The binder covered a patch of strand residues and the neighbouring aromatic C-terminal tail of its target, a copper amine oxidase-like N-terminal domain-containing protein from Paenibacillus. All structures and outcomes here were computed, with each change judged from a predicted complex and nothing measured.

Target sequence (possibly one domain of the protein): MNDKIKGLILGLSIGSLLTGATAFAATGVNINVVTKKLSIYLDGSKKTSATGFIYKGTTYIPVKSAGTAIGKQVGLYGDSLYIGKQPTVKVSASQAVELVQKKYGPFSSGYIVEVDSESSTIYTVHVYEVVIDDQSTGVGHTATFNWYDVDKYTGAITPMFDF

Starting minibinder, 78 residues: MSYDEDRFVEVKVLGPDGEIFRLLLPRRLVEFLKEQIPVEVEVEDGRPVVVIDLSKLDPEMRRKIERLLEADGYEVLQ

Backbone model:
Amino acid sequence: MNDKIKGLILGLSIGSLLTGATAFAATGVNINVVTKKLSIYLDGSKKTSATGFIYKGTTYIPVKSAGTAIGKQVGLYGDSLYIGKQPTVKVSASQAVELVQKKYGPFSSGYIVEVDSESSTIYTVHVYEVVIDDQSTGVGHTATFNWYDVDKYTGAITPMFDF
Amino acid sequence: MSYDEDRFVEVKVLGPDGEIFRLLLPRRLVEFLKEQIPVEVEVEDGRPVVVIDLSKLDPEMRRKIERLLEADGYEVLQ
Repeated sequence: MNDKIKGLILGLSIGSLLTGATAFAATGVNINVVTKKLSIYLDGSKKTSATGFIYKGTTYIPVKSAGTAIGKQVGLYGDSLYIGKQPTVKVSASQAVELVQKKYGPFSSGYIVEVDSESSTIYTVHVYEVVIDDQSTGVGHTATFNWYDVDKYTGAITPMFDF
Repeated sequence: MSYDEDRFVEVKVLGPDGEIFRLLLPRRLVEFLKEQIPVEVEVEDGRPVVVIDLSKLDPEMRRKIERLLEADGYEVLQ
């Protein structure tokens, strides 16, 4: 069999290996509720309306609607809900890279350490190298060492894999 | 020995639908997977081939491995 490496296109073919996986199950407990529209009053004055529900004797409303009613901003940052003053981002992308290198480095020469994505609360730092599969064509791929999620507010680091 | 043989291992990856993919995976990843699930070694044409059944991973770990495989663009040898 010839060593014609250029004949293989890997790309999105592995996507079919991934597609049947489907949604991962959410954690938590499903509950059944009947929604109702509620008028929300503050000190006797109607401020807004919201869709809510009653569950086990407790009335639930969207927290943003409650915030609107009392004139406060609302933000959810991971598992922390802020009403009023919102948290200030304390970590820059370059500081996130530095924190990963300090805690998990030094990485071998040739490794690239960079933020490759982010959310409202997280920088995702990718540590990888480029591997050349075919010296004659320069065709290659990446070899990931790990990803590290760095919290923008605390600097806490969570590795994707516990190597 | 070639550079690739020191750092990569030929594997057969069994997908959830029974599909078989032949990949060249980093040795450190193969060693990590051996700690997570039992793996088998088959001999093909006188060469050992590690067999990894992704369906044996817990769902969260499987998604992480699948994300890694997709991100790195590992070549399907088959």

At the start, the binder's F32 in helix 1 lay against the target's F161 and F163. From helix 2, L68 met the target's T144, W147 and F161, while D72 hydrogen-bonded to T142 and T144. The binder's R7 formed a salt bridge with the target's E129. Every change was made in the binder, on the current lead (the best design so far), and compared with that lead.

Trial 1 combined E10A in strand 1 with R62Q in helix 2, and was predicted to strengthen binding greatly. Neither position held a steady contact before or after, but the binder repositioned. Its F8 gained the target's E129 and A143, and its P26 gained T144. Its M61 and I65 left the target's F161, and its E75 was no longer close to the like-charged D133. The new fit may explain the gain, though neither change can be credited alone. Both were carried forward.

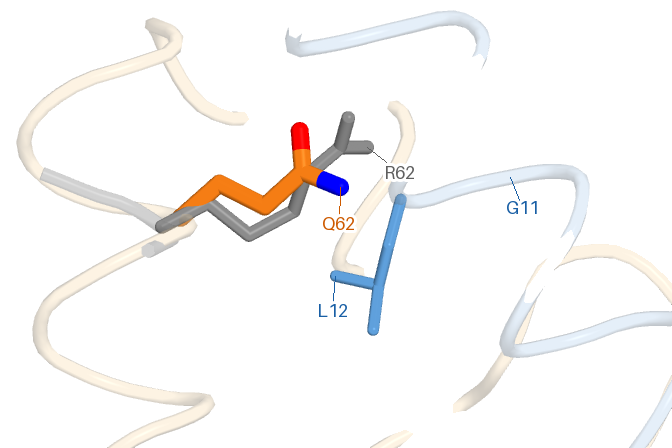
R62Q near the target's G11 and L12, with the old binder overlaid on the new pose, the old side chain gray, the new one orange and target residues blue. Each close-up shows one of several predicted models, with close polar atoms joined by dashes; the description keeps to bonds found in a majority of the models.

In trial 2, Y74E in strand 5 was predicted to strengthen binding. Neither the tyrosine nor the glutamate had a steady partner, so the effect was probably indirect. The pose moved again, bringing the binder's F21 and E66 against I5 and I9 of the target's N-terminal helix, and the binder's L24 against V131. This variant became the current lead.

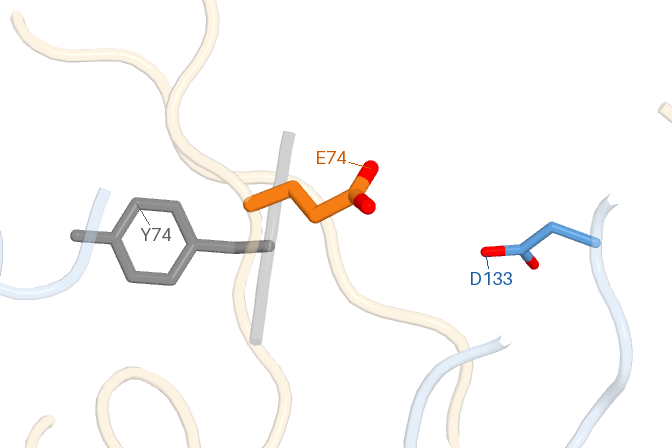
Y74E shown with the target's D133.

Trial 3 paired F32Q with D72E and was predicted to weaken binding sharply. The phenylalanine had covered the target's F161, D162 and F163, whereas glutamine reached only F163. Glutamate, one carbon longer than aspartate, lost the hydrogen bonds to the target's T142 and T144, and the binder shifted off I5 and L8. Either the lost aromatic surface or the lost polar fit could have been responsible, and the pair was dropped.

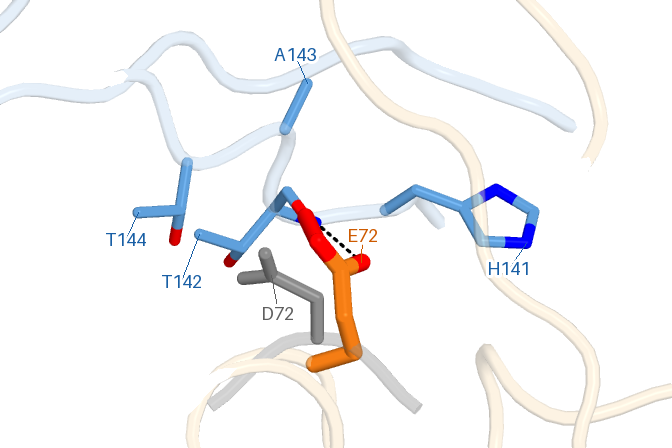
D72E beside the target's H141, T142, A143 and T144.

L25F in strand 2, trial 4, left predicted binding about the same. The leucine had only grazed the target's T144, and the larger ring found no steady partner, so it offered no evident extra burial. The current lead stayed.

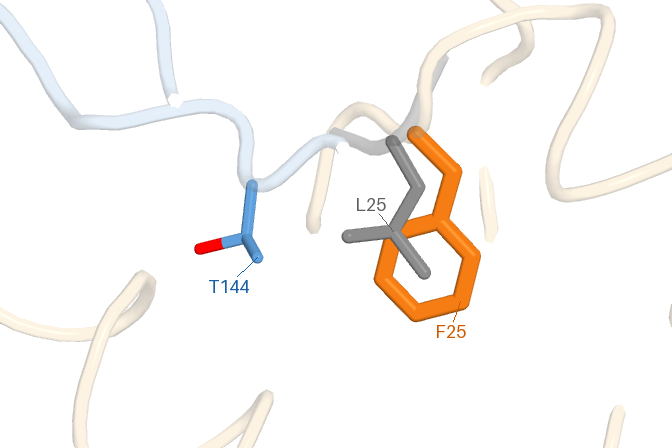
L25F near the target's T144.

For Q62L in helix 2, trial 5, the prediction was much weaker binding. The glutamine had lightly brushed the target's L12 and S16, and with leucine the binder could no longer be placed reliably. So faint a contact does not explain the loss, and glutamine was retained.

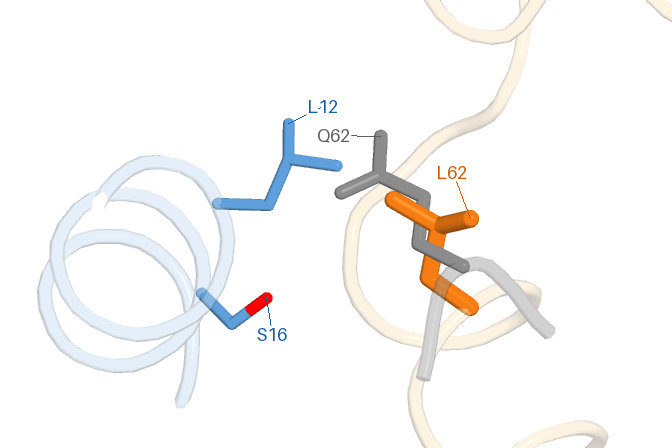
Q62L overlaid on the earlier pose, with the target's L12 and S16.

Trial 6, F32Y, made no appreciable difference to predicted binding. Tyrosine preserved the contacts with the target's F161, D162 and F163 and added a hydrogen bond to the D162 backbone. The shared aromatic ring seemed to matter more than the hydroxyl, and the lead kept phenylalanine.

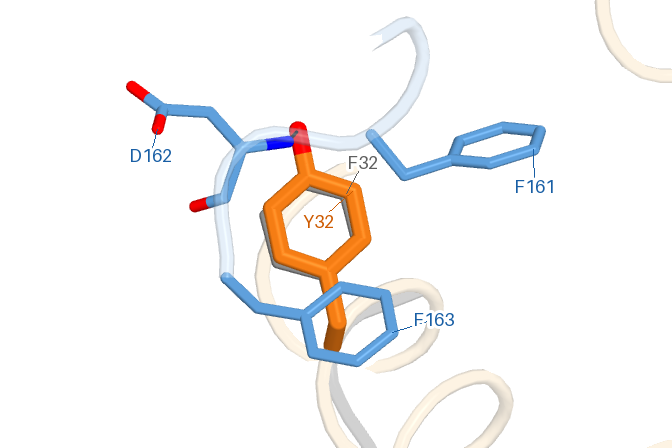
F32Y against the target's F161, D162 and F163.

With P26S in strand 2, trial 7 was predicted to bind about as well as the current lead. Proline had rested on the target's A143, T144 and F145. Serine kept F145 and formed a backbone-to-backbone hydrogen bond with T144. That bond may have offset the lost packing, but the change was not adopted.

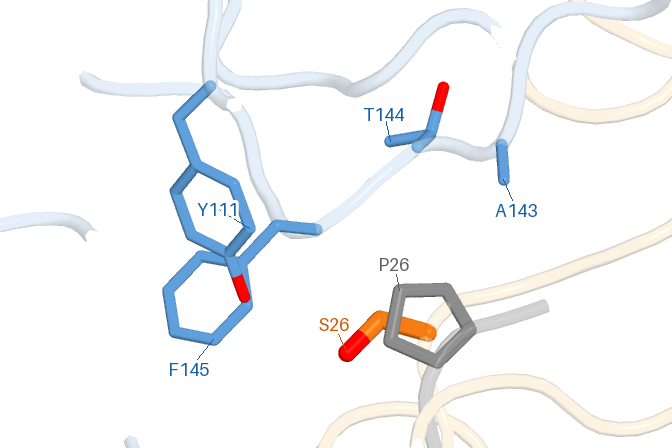
P26S with the target's Y111, A143, T144 and F145.

Trial 8 made M1L at the binder's N-terminus, and predicted binding held level. Both side chains touched the target's D133, a charged partner with little to offer either nonpolar group. Methionine stayed.

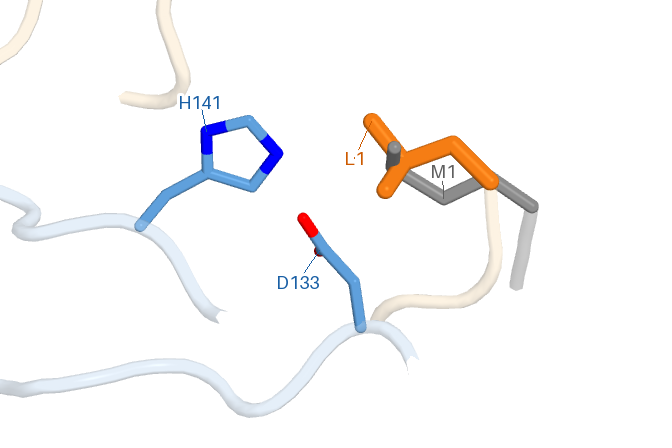
M1L near the target's D133 and H141.

L29I in helix 1 and A71I in helix 2, together in trial 9, were predicted to weaken binding severely. L29 had sat against the target's F161 and F163, and A71 against W147, with a backbone hydrogen bond to T142. The variant had no dependable placement. Isoleucine branches close to the backbone and is much bulkier than alanine, so it may have fitted poorly at either site. Neither change was kept.

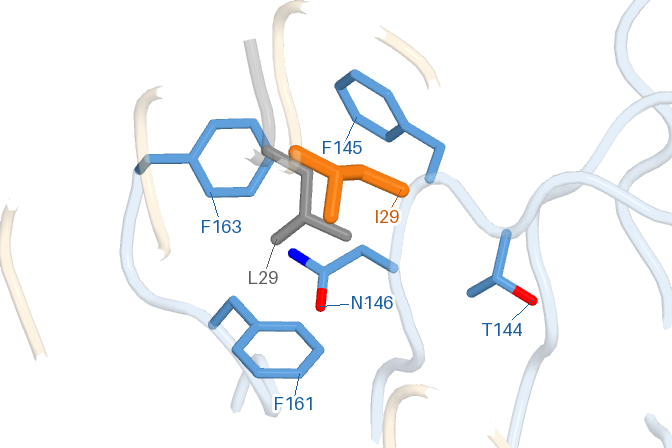
L29I overlaid on the earlier pose, with the target's T144, F145, F161 and F163.

Trial 10 joined P26S to E74D, with no real effect on predicted binding. Serine again bonded to the backbone of the target's T144, and aspartate reached H141 with a hydrogen bond that glutamate had lacked. Since P26S alone was neutral, the new bond apparently added little. The lead was unchanged.

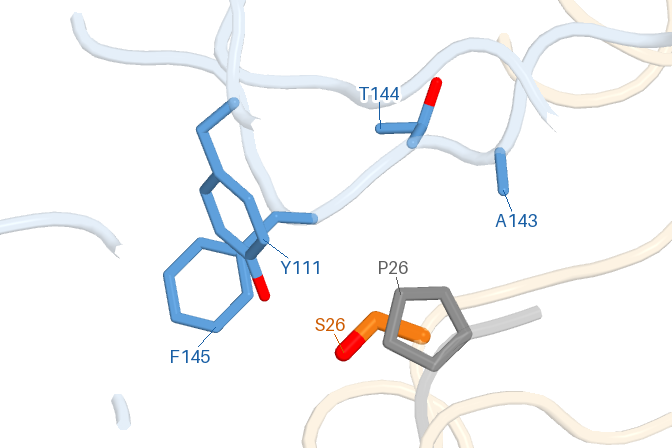
P26S beside the target's Y111, A143, T144 and F145.

In trial 11, F32Y with L69S was predicted to weaken binding heavily. F32 had lain on the target's tail, while L69 in helix 2 had only skimmed I5 and L8, and the variant yielded no trustworthy complex. F32Y alone was tolerated, which pointed to L69S or the combination. A small polar residue may have undermined the binder's own packing. Both changes were discarded.

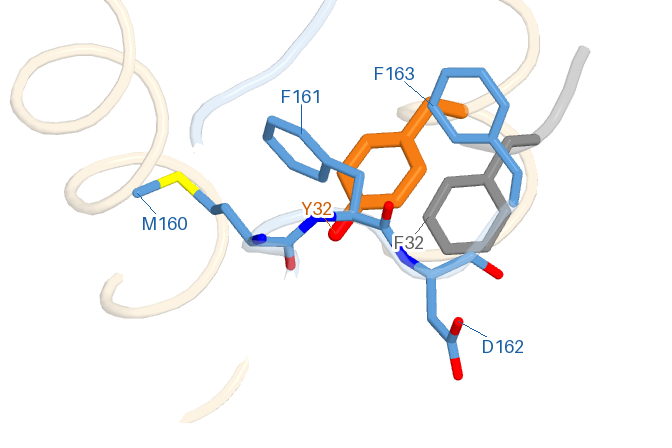
F32Y overlaid on the earlier pose, with the target's M160, F161, D162 and F163.

F8W in strand 1, trial 12, was predicted neither to strengthen nor to weaken binding. Tryptophan stayed against the target's E129 and V131, gave up A143 and hydrogen-bonded to E129, as its ring NH allows. The trade appeared even, and phenylalanine remained.

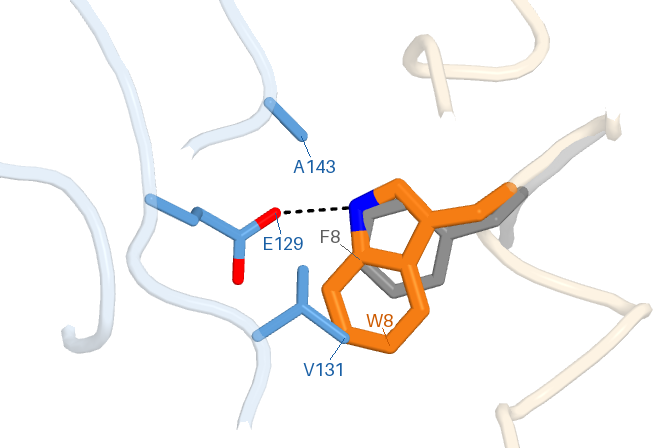
F8W with the target's E129, V131 and A143.

Trial 13 reversed a charge in helix 1 with R28D, and predicted binding was essentially unchanged. The long arginine had lain along the target's F145 and F163, which the short aspartate hardly reached. That contact seemed dispensable, though the change earned no place in the lead.

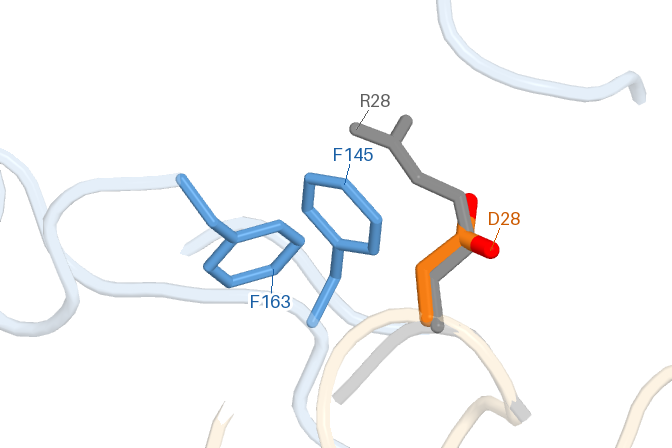
R28D near the target's F145 and F163.

Trial 14, E66W in helix 2, also came out level in predicted binding. Glutamate had touched the target's I9 and L12, while tryptophan spread across I5, L8 and L12. A large ring suits such a nonpolar face in principle, but it brought no computed advantage and was not kept.

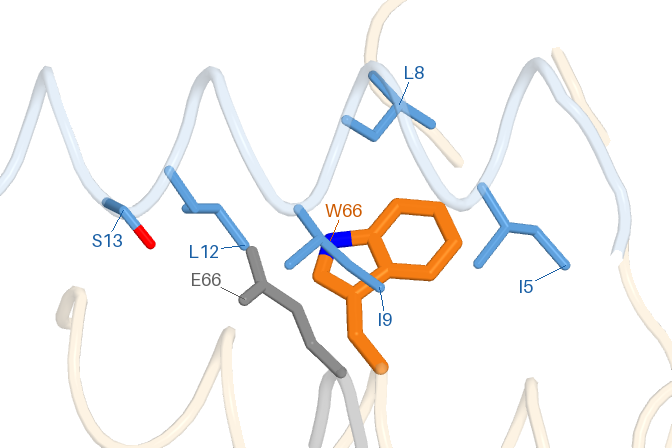
E66W along the target's I5, L8, I9, L12 and S13.

L69M, trial 15, had little effect on predicted binding. Methionine lost leucine's slight touch on the target's I5 and L8, and the binder shifted, taking its P16 and F21 off those residues too. Set beside trial 11, this suggested that position 69 needed nonpolar bulk more than target contact. Leucine stayed.

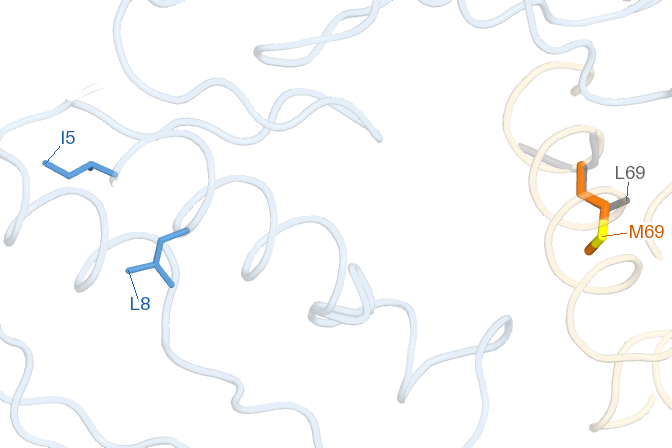
L69M near the target's I5 and L8.

Trial 16 introduced E75R in strand 5 and was predicted to leave binding much as it was. Glutamate had rested against the target's K4, whereas arginine just reached D3 in a shifted pose. Either charge could find an opposite one nearby, but neither formed a salt bridge. The current lead stood.

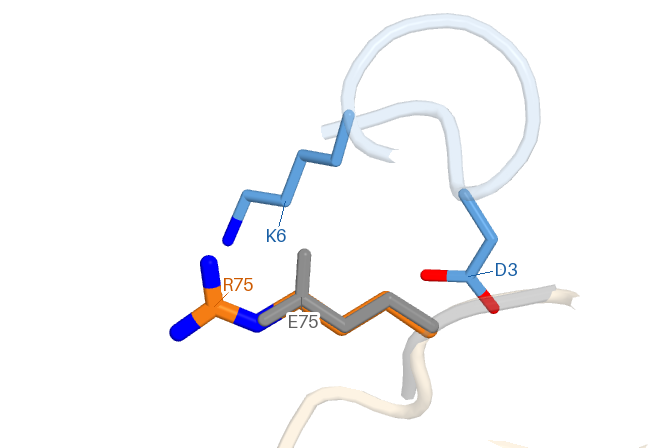
E75R near the target's D3 and K6, with the old binder overlaid on the new pose.

The pairing of F32K and R67Y in trial 17 was predicted to weaken binding. Lysine, like glutamine earlier, retained only F163 of the target's tail. In helix 2, tyrosine kept arginine's contacts with the target's W147 and M160 but could not replace its salt bridge to D116. Either loss might account for the result, and the pair was set aside.

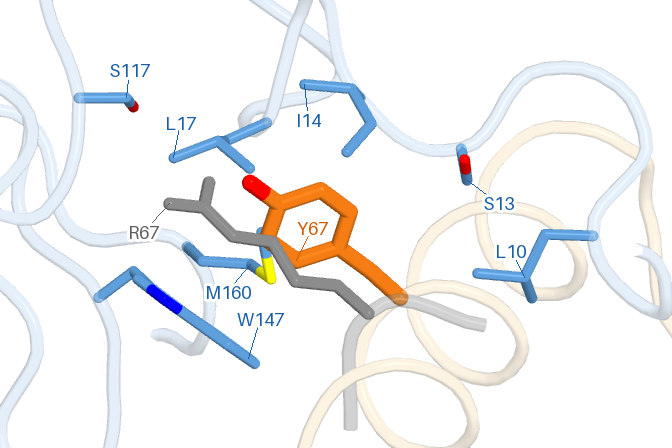
R67Y with target residues including S117, W147 and M160.

In trial 18, E70D in helix 2 with E75V left predicted binding roughly where it was. The shorter side chains lost the target's I9 and K4, respectively, and the binder's P16 and F21 again left the N-terminal helix. These contacts appeared expendable, which also cast doubt on the helix contacts as the explanation for trial 2. Neither change was carried forward.

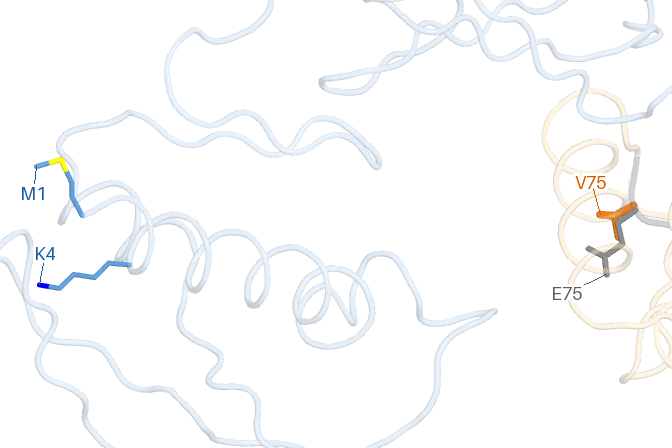
E75V near the target's M1 and K4.

The best design overall came from trial 2 and carried E10A, R62Q and Y74E. Its interface was modelled with confidence, and it was predicted to bind far more strongly than the starting design.

Final sequence: MSYDEDRFVAVKVLGPDGEIFRLLLPRRLVEFLKEQIPVEVEVEDGRPVVVIDLSKLDPEMQRKIERLLEADGEEVLQ

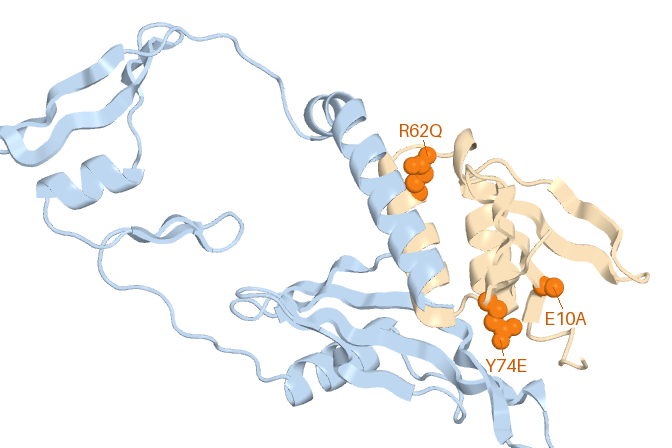
The final complex, with the target pale blue, the binder pale orange and the side chains that differ from the start as orange spheres.

Against this target, the predictions favored nonpolar cover for W147, F161 and F163, supplied by the binder's L29, F32, L68 and small A71. Phenylalanine or tyrosine served at binder position 32. Beside this patch, the favored design used D72 to hydrogen-bond to the target's T142 and T144, and R67 and R7 to pair with D116 and E129. Variants with glutamine or lysine at 32, glutamate at 72, tyrosine at 67, or isoleucine at 29 and 71 fared worse, although these changes were only tested in pairs.

The predictions also favored alanine at binder position 10 together with glutamine at 62, an acidic residue at 74, and leucine or methionine at 69. They argued against leucine at 62 and probably serine at 69. These positions made little direct contact, so their effects may run through the binder's fold or placement. Extra hydrogen bonds at the margins and a larger ring against the target's N-terminal helix brought no predicted gain.